Substitutions in a minibinder against PhoB

The target is the bacterial phosphate regulon transcriptional regulatory protein PhoB.

Target sequence: MVYRGGKEILLNRHEFEILVYLASHPGWVRSKEQIYEAVWTEEVMDYENAVMWCISQLRKKLRNNPKRMPYIETVWGMGYKFNSGI

Starting binder sequence: MSPHERLAEYIIELFRKLFRIIRENGPSDVAAQREIARLNDLIFKLLQQFTDEEVGEIFAEVAKQ

In silico complex, binder last:
Amino acid sequence: MVYRGGKEILLNRHEFEILVYLASHPGWVRSKEQIYEAVWTEEVMDYENAVMWCISQLRKKLRNNPKRMPYIETVWGMGYKFNSGI
Amino acid sequence: MSPHERLAEYIIELFRKLFRIIRENGPSDVAAQREIARLNDLIFKLLQQFTDEEVGEIFAEVAKQ
Repeated sequence: MVYRGGKEILLNRHEFEILVYLASHPGWVRSKEQIYEAVWTEEVMDYENAVMWCISQLRKKLRNNPKRMPYIETVWGMGYKFNSGI
Repeated sequence: MSPHERLAEYIIELFRKLFRIIRENGPSDVAAQREIARLNDLIFKLLQQFTDEEVGEIFAEVAKQ
């Protein structure tokens, strides 16, 4: 919120905290529920969509460098993980 | 080294400290949780000065270790 009076930051607070949560244990698969519980302090009726939207935004915002491997990987049926690259 | 690059290195060190505290402490450790919150807030504010590309590079660098 502090940042809306000037140039917008590229990640919002939830996006930033998801990235921290995943990157603190690279390669560990985290479910949508685990991400929600780690990051949201408030109750959200449809937390799965909230998490999916944030992941979508993170992927979009971090894709601007085509020389990098994708940072966030979907593990279908399980959740998401941070890819530390090579 | 430019001031921008020096700030990036400082942020990387703050991240390393943050991740160390996260890994070494459980969620019931009040002092650790306060320091985690403080470091999260500080890093988030400092990253305002960096592009998406630079932020991604910082996270990638920290995650290697």

All structures and outcomes here are computational predictions of the binding interface, not measurements.

1. N40->M, in helix 2 of the starting binder, replaces an asparagine that rests against target F16. If tested, it should come out far behind the running best, which is the starting design. No reliable pose is predicted, so the cause is uncertain, but methionine may suit the nearby charged target residues R13 and E17 less well than a polar side chain does.

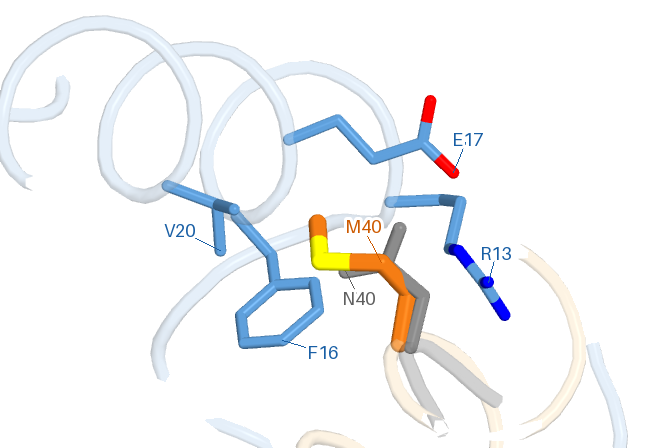
N40->M overlaid on the earlier pose, with the old side chain in gray, the new one in orange and target R13, F16, E17 and V20 in blue. Throughout, dashed lines are the polar contacts of just the one model drawn; the discussion ignores those that don't recur across predictions.

2. F59->A, in helix 3, replaces a ring that lies across target F16, L19, V20, A23 and F82. Grafting it onto the running best is predicted to loosen its grip greatly. The variant cannot be placed with confidence. Alanine is probably too small to cover this hydrophobic patch.

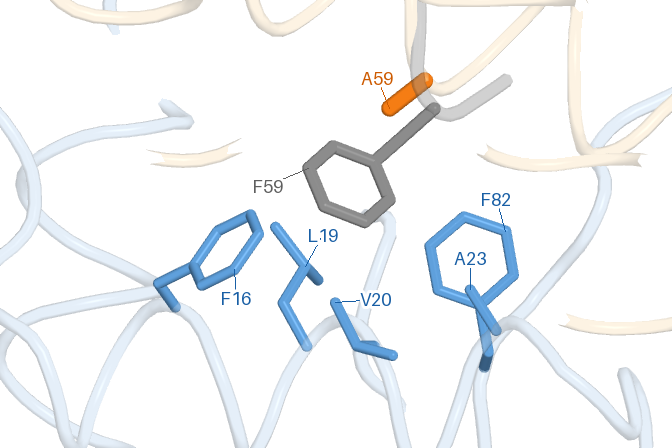
F59->A overlaid on the earlier pose, with target F16, L19, V20, A23 and F82.

3. F44->D, in helix 2, puts a carboxylate where a ring meets target N12, R13 and F16. Scored against the running best, the variant's predicted binding is far worse. Its position on the target is unresolved. Aspartate likely gives up nonpolar packing, and burying its charge beside target F16 would be costly.

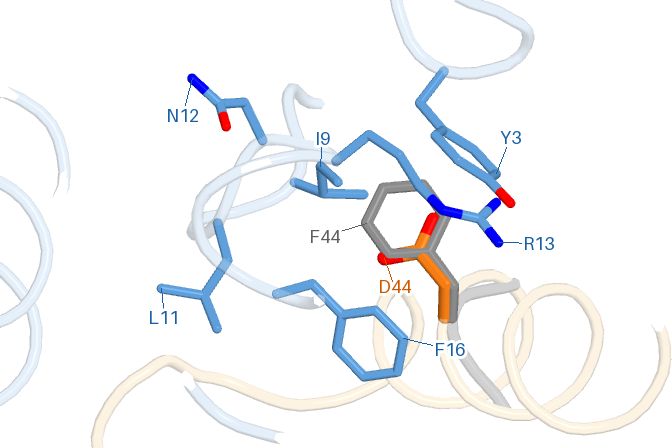
F44->D overlaid on the earlier pose, with target residues including N12, R13 and F16.

4. F19->S, in helix 1, exchanges a ring that covers target A23 and S24 for a small polar side chain. It is likely a large setback. No dependable complex emerges. Because these target residues are small, the binder may need a bulky side chain to reach them.

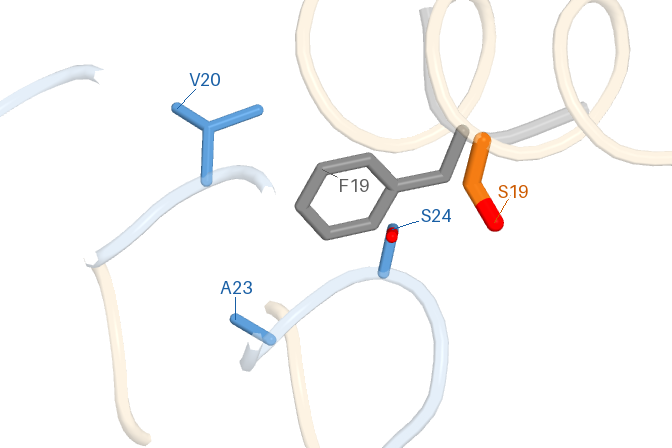
F19->S overlaid on the earlier pose, with target V20, A23 and S24.

5. D41->L, in helix 2, replaces an aspartate that forms a salt bridge with target R13. Swapping it in is expected to leave a much weaker binder. The new contacts are uncertain, but leucine cannot pair with arginine's charge, which plausibly accounts for the drop.

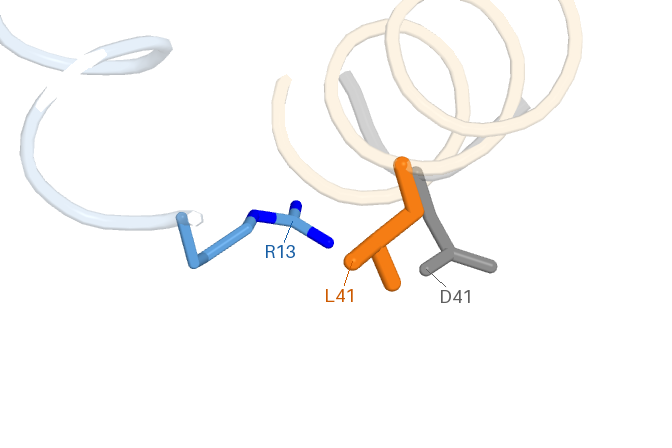
D41->L overlaid on the earlier pose, with target R13.

6. F44->M puts a flexible hydrophobic chain in place of the helix 2 ring that touches target N12, R13 and F16. In a test, it should fall well behind the running best. The prediction settles on no clear pose. Hydrophobicity alone seems insufficient here, and the ring's broad, rigid face may matter.

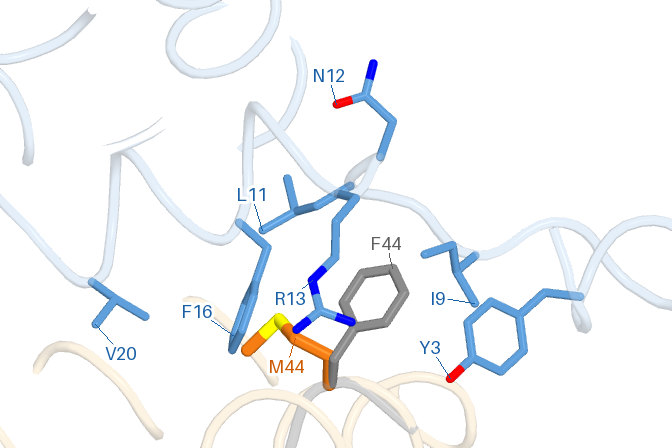
F44->M overlaid on the earlier pose, with target residues including N12, R13 and F16.

7. F44->V replaces the same ring, against target N12, R13 and F16, with a short branched side chain. Added to the running best, it sharply loosens the modelled grip. There is no trustworthy pose to inspect. Valine probably lacks the reach of phenylalanine, and it is also less favorable in a helix.

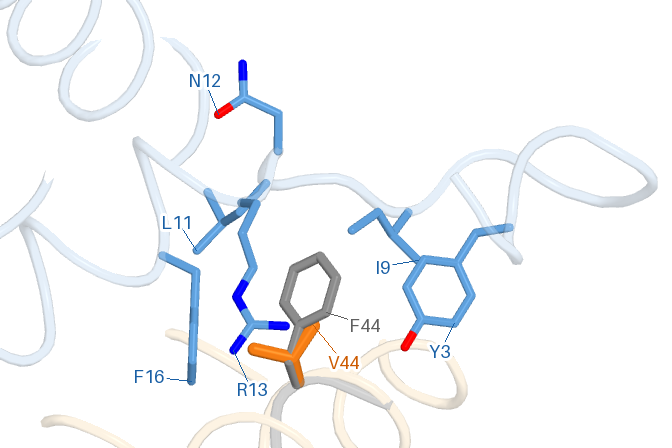
F44->V overlaid on the earlier pose, with target residues including N12, R13 and F16.

8. R23->F, in helix 1, replaces an arginine that hydrogen-bonds to the backbone of target S24 and leans on target H25. The variant's computed binding is judged far worse than that of the running best. Its placement is unreliable. Phenylalanine keeps bulk but has no side-chain donor, so loss of the hydrogen bond is a likely cause.

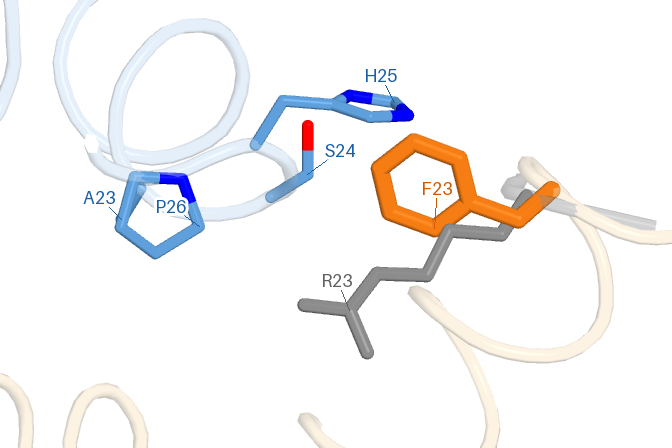
R23->F overlaid on the earlier pose, with target A23, S24, H25 and P26.

9. D41->E lengthens the helix 2 acid that pairs with target R13 by one methylene group. This is likely a major setback. No clear binding mode is predicted. Since the charge is retained, the salt bridge may depend on aspartate's shorter reach and lower flexibility.

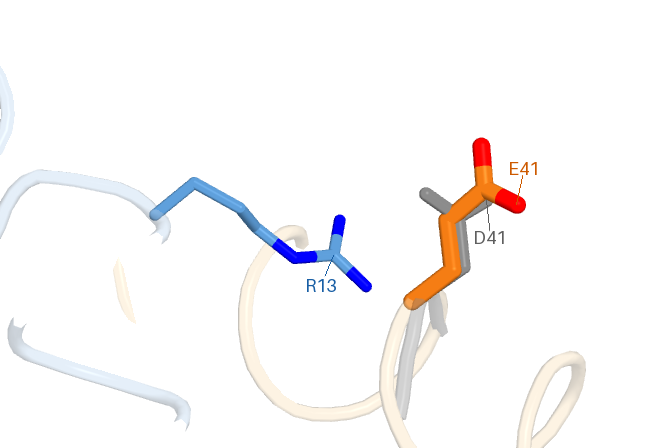
D41->E overlaid on the earlier pose, with target R13.

10. R23->T puts a short polar residue where the helix 1 arginine reaches target H25 and the backbone of target S24. The swap is predicted to make a far weaker binder. Its contacts cannot be assigned reliably. Threonine can donate a hydrogen bond but is probably too short to make this one, so the position seems to need both length and a donor.

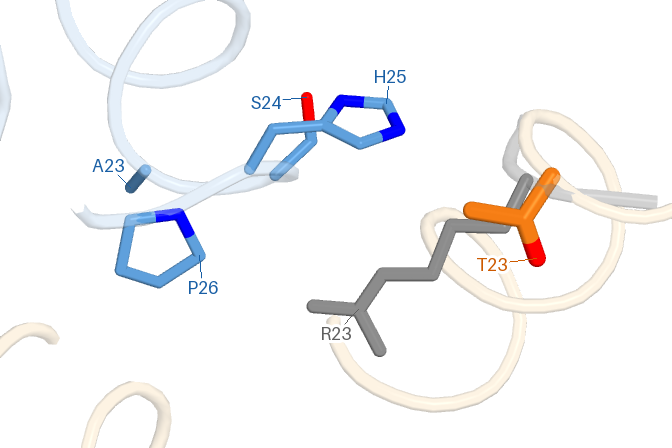
R23->T overlaid on the earlier pose, with target A23, S24, H25 and P26.

11. N40->K places a long, positively charged side chain where the helix 2 asparagine touches target F16. If tested, it should come out far ahead of the running best. The lysine keeps the contact with target F16, lies against target E17 and forms a salt bridge with it. Methionine, also long and flexible, fares poorly here, which points to charge pairing as the source of the gain. This design becomes the running best, and K40 is carried forward.

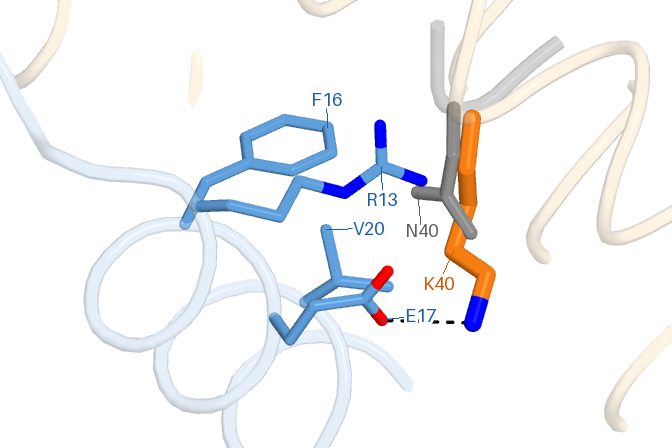
N40->K, with target R13, F16, E17 and V20.

12. F59->M replaces the helix 3 ring that spans target F16, L19, V20, A23 and F82. Grafting it onto the running best leaves the predicted grip about unchanged. Methionine holds on to only target L19, while binder L18 gains contact with target V20, which may compensate. A sizeable nonpolar residue seems sufficient, although the alanine variant lacks K40 and is not a direct comparison. The running best keeps F59.

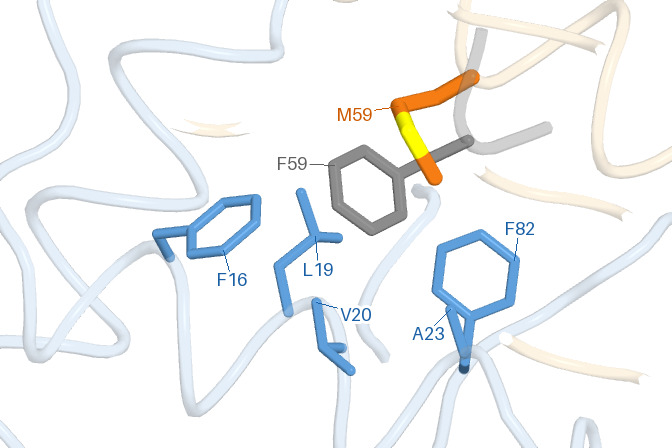
F59->M, with target F16, L19, V20, A23 and F82.

13. F44->M, now alongside binder K40, again replaces the ring that meets target N12, R13 and F16. Against the running best, its computed binding is judged worse. Methionine still touches target R13 and F16 but loses N12, suggesting that the ring covers this surface more fully. The penalty is smaller than in design 6, perhaps because the K40 salt bridge helps hold the binder in place. Binder F44 stays.

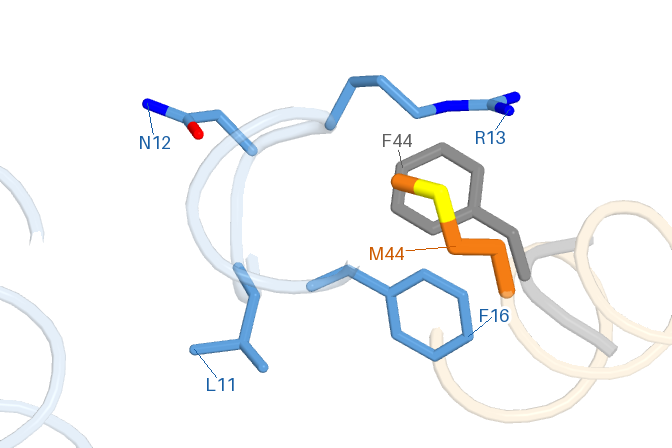
F44->M, with target L11, N12, R13 and F16.

14. T51->F changes a residue in the loop between binder helices 2 and 3 that has no persistent target contact. It is likely a large setback. Phenylalanine makes no lasting contact either, while binder F59 loses target F16 and binder A60 loses target Y71. The ring may alter the loop and shift helix 3. The running best keeps T51.

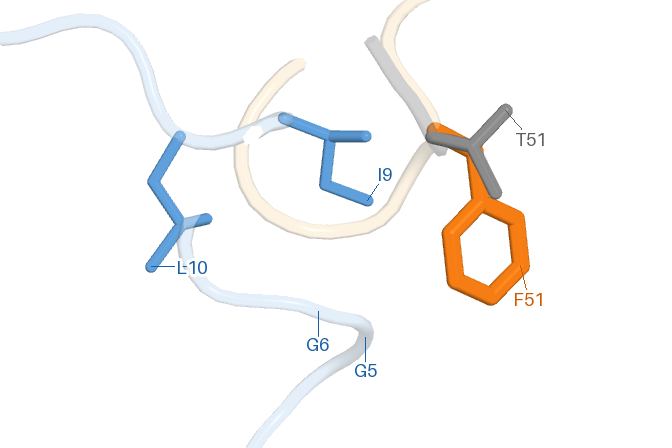
T51->F, with target G5, G6, I9 and L10.

15. E57->M, in helix 3, replaces a glutamate that only grazes target Y71. Swapping it in is expected to leave a roughly equally good binder. Methionine brushes the same tyrosine just as lightly, so neither side chain seems to contribute much in this design. The substitution is not carried forward.

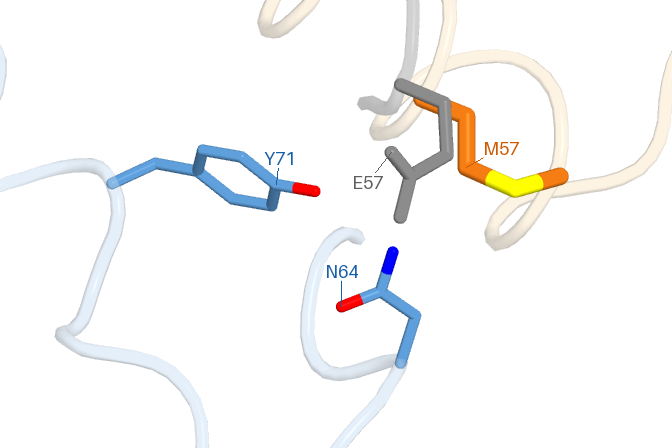
E57->M, with target N64 and Y71.

16. I58->M, in helix 3, replaces an isoleucine that makes no consistent contact with the target. If tested, it should finish ahead of the running best. Methionine makes none either, so its contacts do not explain the gain. An unbranched side chain may favor the helix or adjust packing within the binder next to F59. This design, with K40 and M58, becomes the running best.

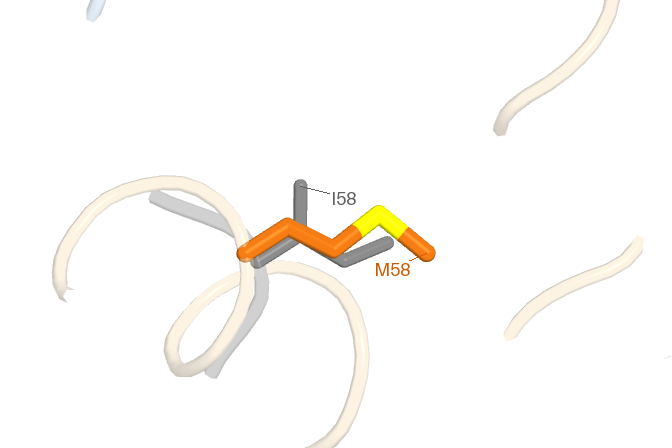
I58->M, with no target residue close enough to draw.

17. E54->D shortens a helix 3 acid that has no stable partner on the target. Grafted onto the running best, it leaves the modelled grip much as it was. Aspartate also finds no partner, and keeping the charge probably makes this a mild change. The running best keeps E54.

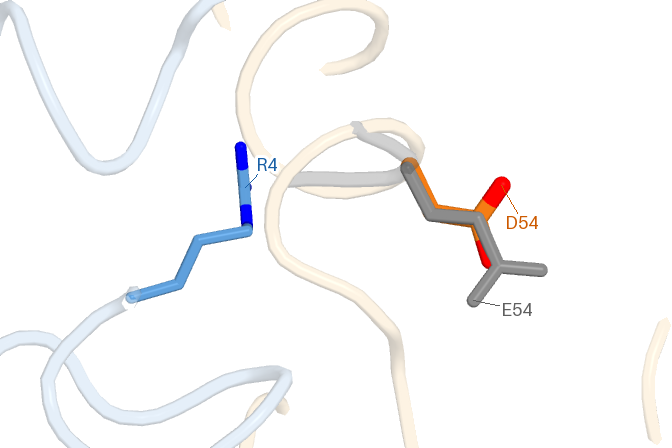
E54->D, with target R4.

18. H4->R, early in binder helix 1, replaces a histidine with no sustained target contact. The variant's predicted binding is judged about equivalent to that of the running best. The arginine does not engage the target steadily either. Binder K64 picks up a contact with target I86, apparently too peripheral to matter. Binder H4 stays.

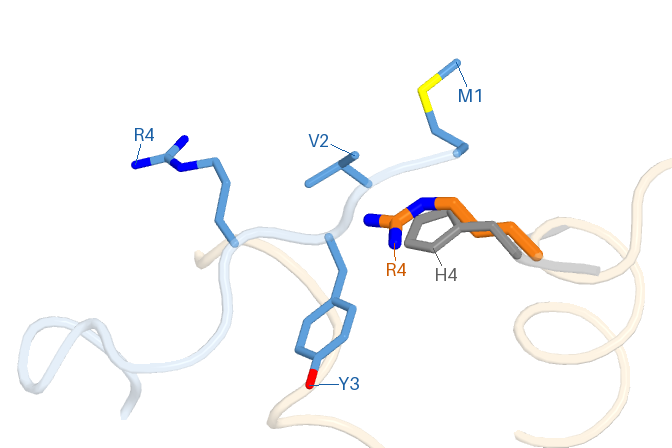
H4->R, with target M1, V2, Y3 and R4.

19. Q49->D adds a negative charge late in helix 2, where glutamine has no regular contact with the target. It is likely a wash. Aspartate has none either, which probably explains why the charge is tolerated, and a new contact between binder K64 and target S84 brings no evident benefit. The running best keeps Q49.

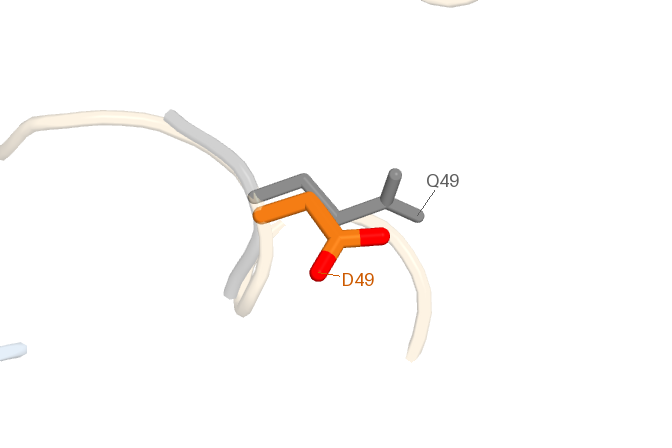
Q49->D, with no target residue close enough to draw.

The overall best is design 16, which carries N40->K and I58->M. Its interface is modelled with confidence, and its predicted binding is far better than that of the starting design.

Final binder sequence: MSPHERLAEYIIELFRKLFRIIRENGPSDVAAQREIARLKDLIFKLLQQFTDEEVGEMFAEVAKQ

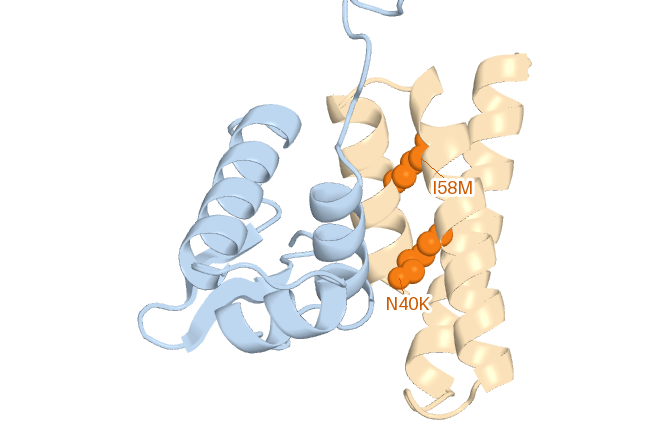
The final complex, with the target in pale blue, the binder in pale orange and the substituted binder side chains K40 and M58 as orange spheres.

The predictions favor a binder that covers the hydrophobic patch formed by target F16, L19, V20, A23 and F82. Binder F15, I43, F44, L47 and F59 gather around target F16, while binder L18, F19 and I22 cover the stretch from target V20 to S24. Among the residues tried, binder positions 19 and 44 do best with phenylalanine. Position 59 appears to need nonpolar bulk, with methionine serving about as well as phenylalanine when K40 is present.

Around that patch, the predictions favor polar partners of suitable charge and length: lysine at binder position 40 for target E17, aspartate at 41 for target R13, and arginine at 23 for the backbone of target S24. Away from direct contact, they favor methionine at 58 and threonine at 51, possibly through effects on helix 3, and are indifferent to the substitutions tried at 4, 49, 54 and 57. They argue against shrinking the interface rings, replacing the polar partners with hydrophobic residues, lengthening the acid at 41, shortening the side chain at 23, or placing a bulky ring in the loop at 51.